The target is a response regulatory domain-containing protein from a Nitrospirota bacterium: MSGERILIVEDEAIQGMAAKDVLAKDGYDVMPVPFTGEEAIELIEQSPPDLAIIDITLGDEIDGIQVARHLLKKHKVPIIYLTAHTDDETIDEAKKTEPFGFIYKPCEDRDLLKMVDEALKDTDT

The starting binder is a 123-residue nanobody (VHH): QVQLVESGGGLVQAGGSLRLSCTASGRRVLFLAIAWFRQAPGKERDRVSAIQGLNGQTWYHDSVKGRFTISRDNAKNTVYLQMNSLKPEDTAVYYCAADRAGPSDNPEYYDYWGQGTQVTVSS

The two are predicted to dock like this:
């Protein structure tokens, strides 16, 4: 029983595991949650996801936008960005990857699930 | 891909009320952040109010706090601006603007715009 593969890139381990638990309970195949952009890129190279949920601000050298760009070089995968704060320049750079949308933290589980479902439907083109 | 249609503008006497609506249609409309801007003759567009896409958090310009209320009906993809205690200085073309990332006070960062609706407040 496999659902769509979901990558969650979140350097706050509790938040990443909470999102994983929510999605897994709803039937998605959630990949191991990397703590860094480098780990995320390694996972993508082994097996790409069907959808990626990426925190824009990772606490390391490779930020979330760079992870998204890496994924999109070879794959047509919807991107949902997570953000806790609005920085117009950072948001403008993220928009250039043409993501499905943005989630401002905190968000309710049902809103996360709804956005993931809608994003997966949107990629059938 | 997203179209915004404003409605509810018109002529009203000072002290009166109007309710503006902004309805989003098209692809990917469910989680848009919506802001209302207004532009009086000879002036730049200023953000009047905004509402976040997912969590419904709101913002108001100081000049309208207590008089204007923004709200959202997600089932209809519609955002409302209830404008009470209107003053002649509220006279402007009101635009709704939408963005997937969230509201900004800089109009350059909004991906989608309506055509505007005139609000005229007479003395």
């Amino acid at each position: 029983m496999s659902g769509e593969r979901i990558l969650i890139v979140e350097d706050e381990a509790i938040q990443g595991m909470a999102a994983k638990d929510v999605l897994a309970k709803d039937g998605y195949d959630v990949m191991p949650v990397p703590f860094t952009g480098e780990e995320a890129i390694e996972l993508i190279e082994q097996s790409p996801p069907d959808l990626a949920i990426i925190d824009i601000t990772l606490g390391d050298e490779i930020d979330g936008i760079q992870v998204a760009r890496h994924l999109l070089k070879k794959h047509k995968v919807p991107i949902i960005y997570l953000t806790a704060h609005t920085d117009d320049e950072t948001i403008d750079e993220a928009k250039k990857t043409e993501p499905f949308g943005f989630i401002y933290k905190p968000c309710e589980d049902r809103d996360l699930l709804k956005m993931v479902d809608e994003a997966l439907k949107d990629t059938d083109t | 891909q997203v179209q915004l249609v404003e409605s509810g503008g018109g002529l009203v006497q000072a002290g009166g009320s109007l309710r503006l609506s902004c309805t989003a249609s098209g692809r990917r409309v469910l989680f848009l952040a919506i802001a209302w801007f207004r532009q009086a003759p000879g002036k730049e567009r200023d953000r009047v109010s905004a509402i976040q896409g997912l969590n419904g958090q709101t913002w108001y310009h100081d000049s309208v706090k207590g008089r204007f209320t923004i709200s959202r009906d997600n089932a209809k993809n519609t955002v409302y601006l209830q404008m009470n205690s209107l003053k002649p200085e509220d006279t402007a073309v009101y635009y709704c603007a939408a963005d997937r990332a969230g509201p900004s006070d800089n109009p350059e960062y909004y991906d989608y715009w309506g055509q505007g609706t005139q609000v005229t407040v007479s003395s």

The site on the target combines a largely hydrophobic stretch, Phe100 to Tyr104, with helical surfaces bearing Asp88, Ile91, Asp92 and Lys95, and Asp111, Lys114, Met115 and Glu118. The binder's CDR3 meets the first helical group, while CDR1 and CDR2 meet the second. Numbering is sequential along each chain and follows no antibody scheme. All structures and shifts in binding are computed, not measured. Each candidate is built on and compared with the template, the best design so far.

What Ala101Met/Tyr109His produces, in the prediction, is essentially unaltered binding. In CDR3, Met101 keeps alanine's contacts with target Ile91 and Phe102 and adds packing against Thr83 and Tyr104, but loses the backbone hydrogen bond to Tyr104. His109 retains the backbone hydrogen bond to target Lys95 while giving up tyrosine's packing against Asp88 and Asp92. Gains and losses may cancel, and neither change is kept.

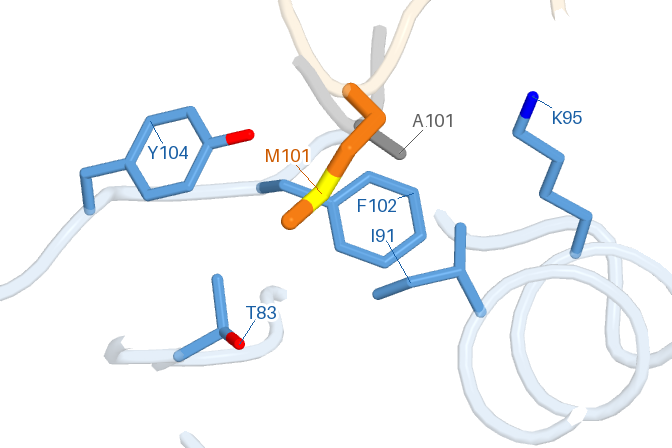
Ala101Met is shown with target Thr83, Ile91, Phe102 and Tyr104, the old side chain in gray, the new in orange and target residues in blue. Throughout, dashed lines are the polar contacts of just the one model drawn; the text goes by what most predictions agree on, which may be fewer bonds.

With Asn55Phe installed, the nanobody is predicted to be an inferior binder. Asn55, in CDR2, has no steady contact with the target, and the variant cannot be placed reliably, so contacts do not explain the loss. The template is unchanged.

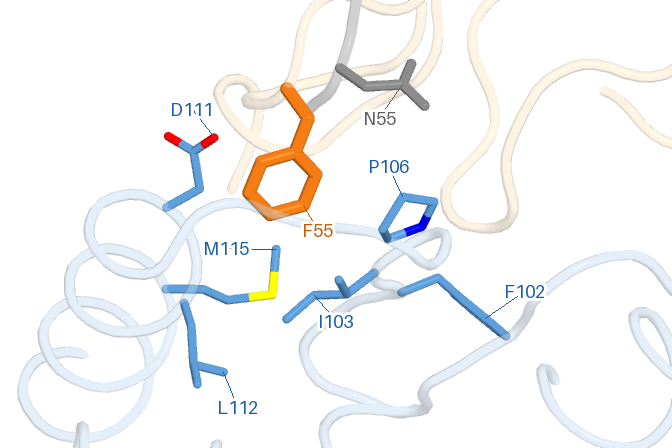
Asn55Phe is shown with target Ile103, Pro106, Asp111 and Met115.

Carrying Asn55Gly/Gly102Phe, the binder forms a modelled interaction that roughly matches the template's. Position 55 remains without a steady partner. In CDR3, where glycine only grazes target Tyr104, the new ring lies against both Tyr104 and Ile91. However, binder Ala101 loses its contact with Ile91 and its hydrogen bond to Tyr104, and binder Leu54 leaves target Ile103. The ring seems to trade one set of contacts for another, and the pair is not adopted.

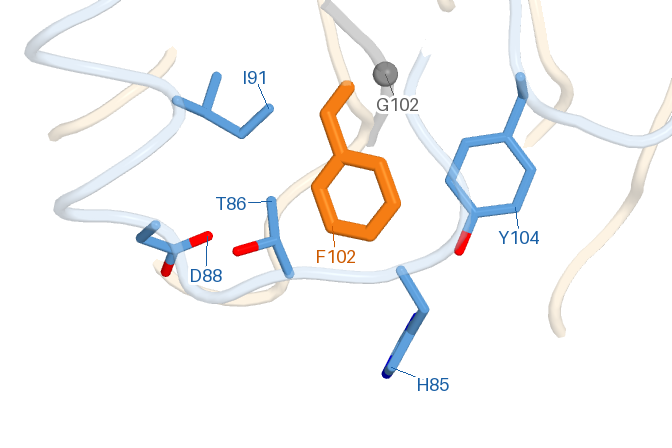
Gly102Phe is shown with target Thr86, Asp88, Ile91 and Tyr104.

The Phe31Tyr/Tyr109Asp variant is expected to lose affinity. In the template, Phe31 of CDR1 sits among target Phe100, Lys114, Met115 and Glu118, and Tyr109 rests against target Asp88 and Asp92. The variant has no dependable bound model and is discarded. A buried hydroxyl at 31 or a carboxylate facing the aspartates could each be responsible.

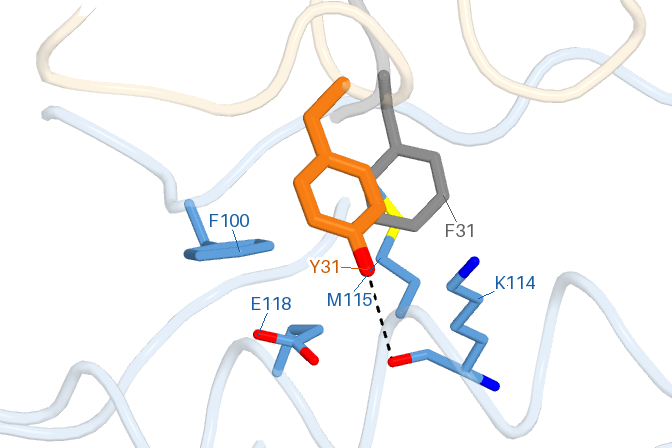
Phe31Tyr is shown with target Phe100, Lys114, Met115 and Glu118.

Gly102Pro/Tyr109Pro produces weaker predicted binding. It replaces the glycine beside target Tyr104 and the tyrosine that makes a backbone hydrogen bond to target Lys95. The new contacts are uncertain, but proline restricts the backbone and lacks an amide hydrogen, so either change might distort CDR3. Both are dropped.

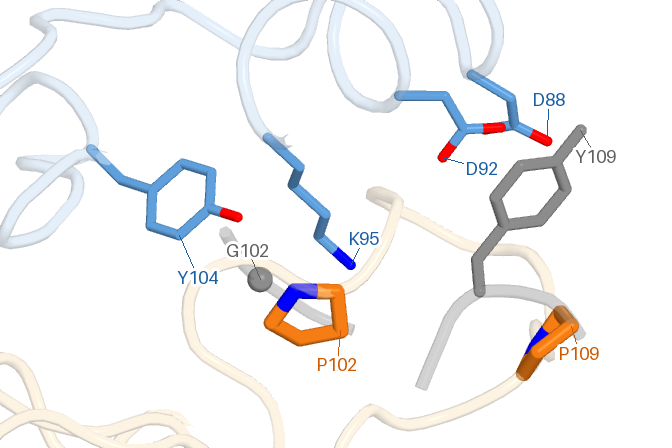
Gly102Pro and Tyr109Pro are shown with target Asp88, Asp92, Lys95 and Tyr104.

With Asp99Tyr/Ala101Val installed, the design is computed to be a poorer binder. Tyrosine cannot reproduce the salt bridge from CDR3 Asp99 to target Lys95, and branched valine may fit badly where alanine meets target Ile91 and Phe102. No trustworthy complex emerges, and the two effects cannot be separated. The template stands.

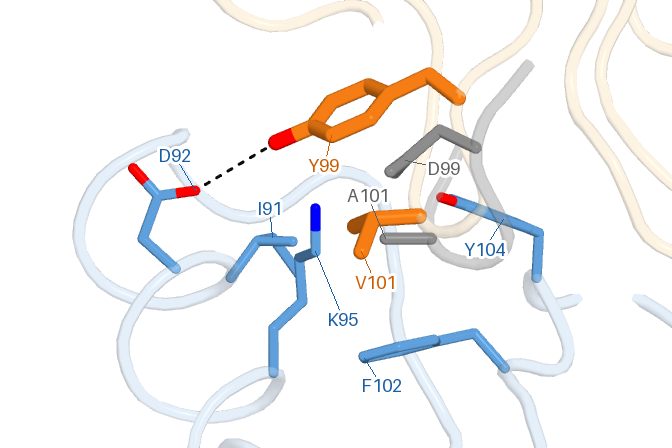
Asp99Tyr and Ala101Val are shown with target Ile91, Lys95, Phe102 and Tyr104.

Carrying Asn55Tyr, the binder is predicted to interact more weakly than the template. As with phenylalanine, an aromatic ring replaces a residue with no steady partner and leaves the binding geometry unresolved. Since glycine is tolerated here in a paired change, bulk may be the difficulty. Asn55 stays.

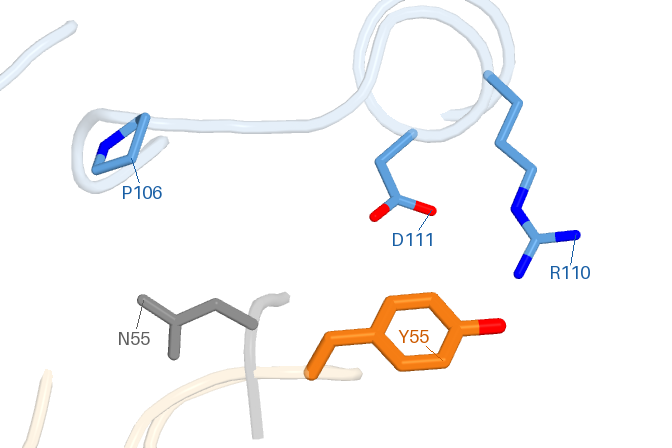
Asn55Tyr, with the variant laid onto the template's pose, is shown with target Pro106, Arg110 and Asp111.

The Phe31Ile/Asp99Lys variant loses modelled affinity. It removes the ring that lies against target Phe100 and Met115, and turns the acidic partner of target Lys95 into a like charge. Either could be costly, although the variant's own contacts cannot be assigned. Neither change is retained.

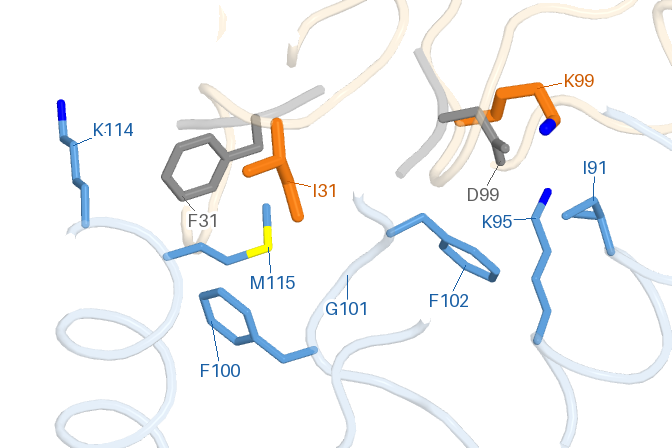
Phe31Ile and Asp99Lys, with the variant laid onto the template's pose, are shown with target Lys95, Phe100, Lys114 and Met115.

What Arg28Trp produces is weaker computed binding. Arg28, in CDR1, lies against target Phe100 and forms a salt bridge with Asp122. Tryptophan offers packing surface but no charge, so loss of the ion pair is a plausible cause, though the model settles on no clear arrangement. Arginine is kept.

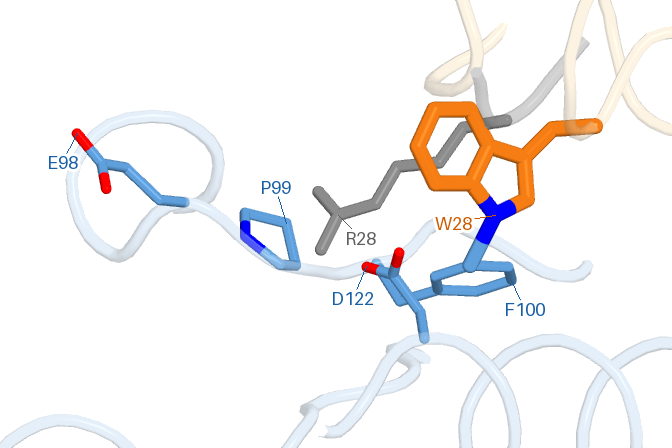
Arg28Trp is shown with target Glu98, Pro99, Phe100 and Asp122.

With Arg100Asp/Ser104Asn installed, the nanobody is expected to prove an inferior binder. In the template's CDR3, Arg100 hydrogen-bonds to the backbone of target Pro99, and Ser104 to target Asp88. An aspartate side chain cannot donate the first bond, and asparagine may misalign the second. Both ideas remain conjecture without a reliable structure, and the pair is set aside.

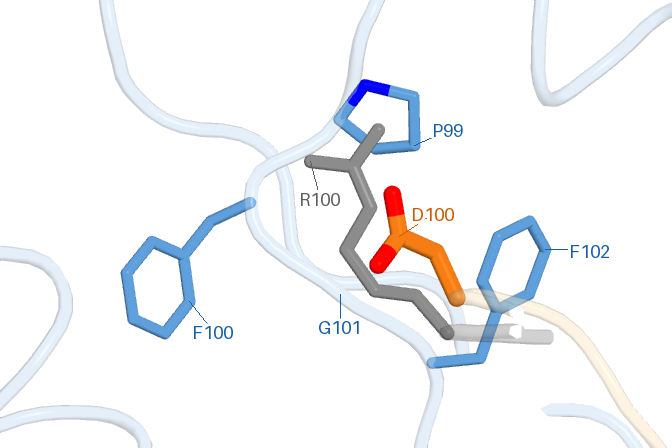
Arg100Asp is shown with target Pro99, Phe100, Gly101 and Phe102.

Carrying Ala33Pro, the binder forms a weaker predicted interaction than the template. Ala33, in CDR1, makes no lasting target contact, and the variant's placement is uncertain. The effect may be indirect, through the backbone that supports binder Phe31. The starting design remains the template.

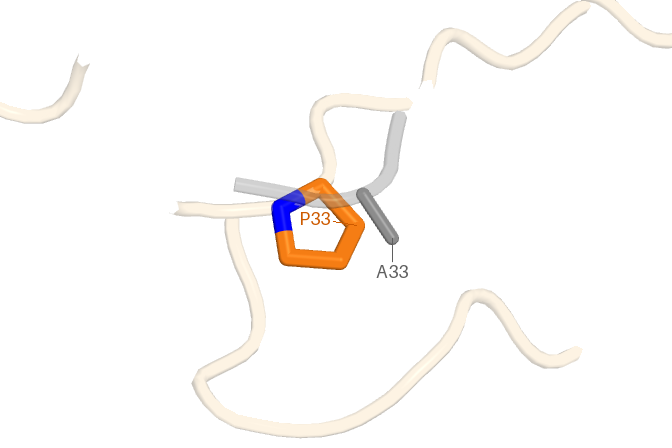
Ala33Pro is shown with no target residue close enough to be drawn.

The Tyr109Arg variant is predicted to gain affinity. Arginine preserves the backbone hydrogen bond to target Lys95 and the packing against Asp88, exchanges contact with Asp92 for Ile91, and adds a salt bridge to Asp88. Binder Asn106 also gains a hydrogen bond to that aspartate. Complementing the acidic patch apparently outweighs the nearby like charge of Lys95. This candidate becomes the template.

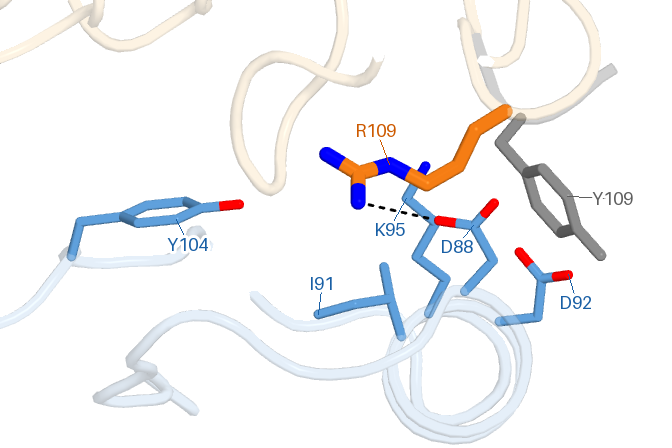
Tyr109Arg is shown with target Asp88, Ile91, Asp92 and Lys95.

Arg100Ile/Pro103Val produces tighter modelled binding. In the current template, Arg100 lies against target Phe102 and Lys95, bringing positive charges together. Ile100 instead covers target Gly101 and Phe102, and binder Arg28 gains a hydrogen bond to the backbone of target Pro99. Pro103 only brushes target Tyr104, and Val103 has no steady contact in this model. Relief of repulsion and a nonpolar match at 100 are plausible reasons, but neither change is tested alone. Both are carried forward.

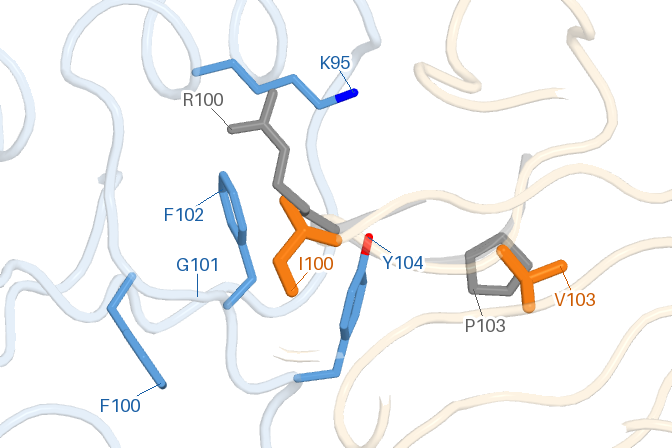
Arg100Ile and Pro103Val are shown with target Lys95, Gly101, Phe102 and Tyr104.

With Arg27Met/Asp111Ser installed, the design is predicted to bind less well. Salt bridges from CDR1 Arg27 to target Asp122 and from CDR3 Asp111 to target Lys95 give way to glancing contacts with Phe100 and Lys95, respectively. Binder Arg28 also loses its hold on target Pro99 and Phe100. A new backbone hydrogen bond from binder Gly102 to target Tyr104 and a salt bridge from Arg109 to target Asp92 do not appear to compensate. The pair is rejected.

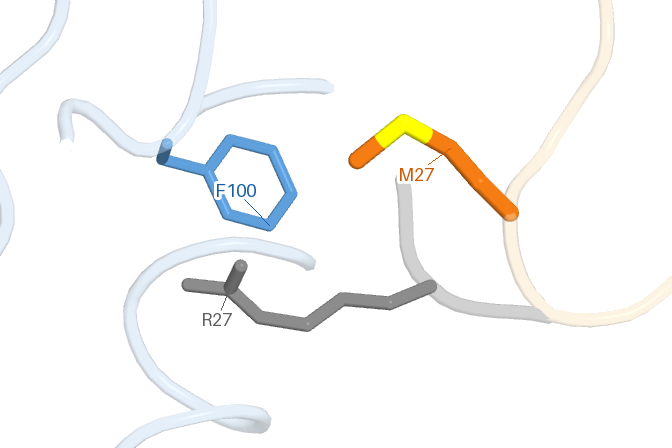
Arg27Met, with the old binder laid onto the new pose, is shown with target Phe100.

Carrying Leu30Gly/Tyr110Trp, the binder forms a stronger computed interaction than the template. Leu30, in CDR1, by now only skims target Lys114, and neither Gly30 nor either aromatic residue at CDR3 position 110 touches the target steadily. Binder Arg27 trades its salt bridge with target Asp122 for packing against Phe100 and a hydrogen bond to that residue's backbone. Binder Arg28 loses its hydrogen bonds to the target backbone, and Leu54 gains contact with target Ile103. The benefit may come from loop rearrangement, but the contacts do not settle its source. Both changes enter the template.

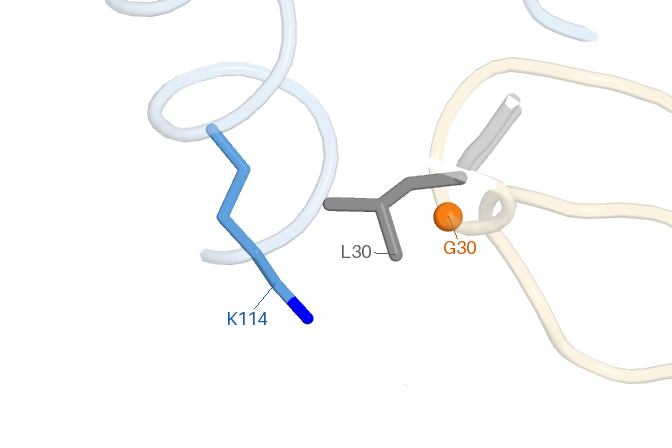
Leu30Gly is shown with target Lys114.

The Ala101Trp variant is expected to lose affinity. Tryptophan spreads over target Thr83, Ile91, Phe102 and Tyr104, but forfeits alanine's backbone hydrogen bond to Tyr104. Binder Leu54, Val103 and Ser104 also lose their respective contacts with target Ile103, Tyr104 and Asp88. Because the earlier methionine candidate loses the same backbone bond without a net penalty, wider displacement by the large ring is the likelier cause. Alanine is retained.

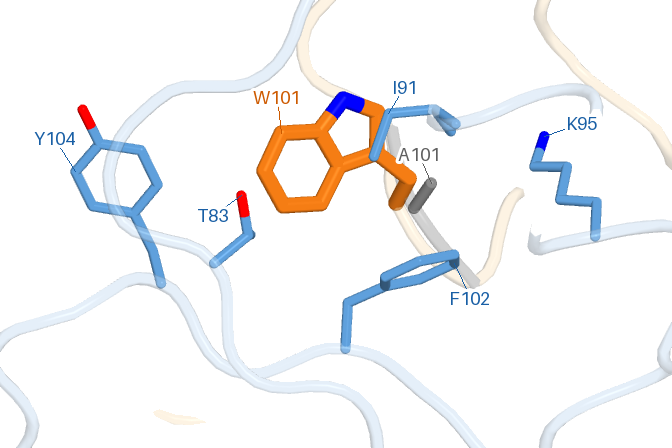
Ala101Trp is shown with target Thr83, Ile91, Phe102 and Tyr104.

What Val103Ala/Asp111Met produces is weaker predicted binding. In this template Val103 rests against target Thr86 and Tyr104, whereas alanine reaches only Tyr104. Methionine reduces the salt bridge between binder Asp111 and target Lys95 to a marginal contact. Either loss may contribute, and neither change is kept.

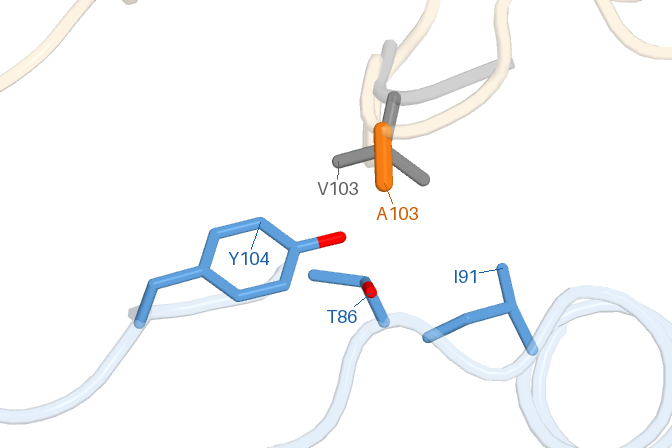
Val103Ala is shown with target Thr86, Ile91 and Tyr104.

The best design overall carries Leu30Gly/Arg100Ile/Pro103Val/Tyr109Arg/Tyr110Trp, has a confidently modelled interface, and is predicted to bind far better than the starting nanobody: QVQLVESGGGLVQAGGSLRLSCTASGRRVGFLAIAWFRQAPGKERDRVSAIQGLNGQTWYHDSVKGRFTISRDNAKNTVYLQMNSLKPEDTAVYYCAADIAGVSDNPERWDYWGQGTQVTVSS

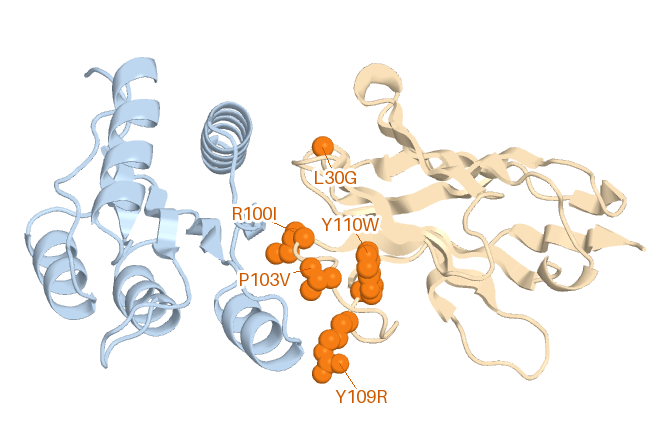
The whole final complex is shown with the target in pale blue, the binder in pale orange and the side chains that differ from the start as orange spheres.

The predictions favor a binder whose CDR3 complements both the charged helix and the hydrophobic strand of this target. Arginine at 109, the only improving change tested alone, pairs with target Asp88 and Asp92 in the final model, while Ser104 hydrogen-bonds to Asp88. Binder aspartates at 99 and 111 pair with target Lys95. Along the strand, modest nonpolar side chains are preferred: Ile100 against target Pro99, Gly101 and Phe102, Ala101 against target Phe102 with a backbone hydrogen bond to Tyr104, and Val103 against target Thr86 and Tyr104. Outside CDR3, Arg27 holds target Phe100, aromatic Phe31 covers target Lys114, Met115 and Glu118, and aliphatic Leu54 meets target Ile103 and Asp111. Binder Gly30 and Trp110 are favored together, apparently indirectly.

In the binder, the predictions disfavor aromatic residues at 55, tryptophan at 28 or 101, and proline at 33. On the less direct evidence of paired changes, they also argue against removing the acids at 99 and 111, replacing Phe31, placing aspartate at 100 or 109, and introducing proline at 102 or 109.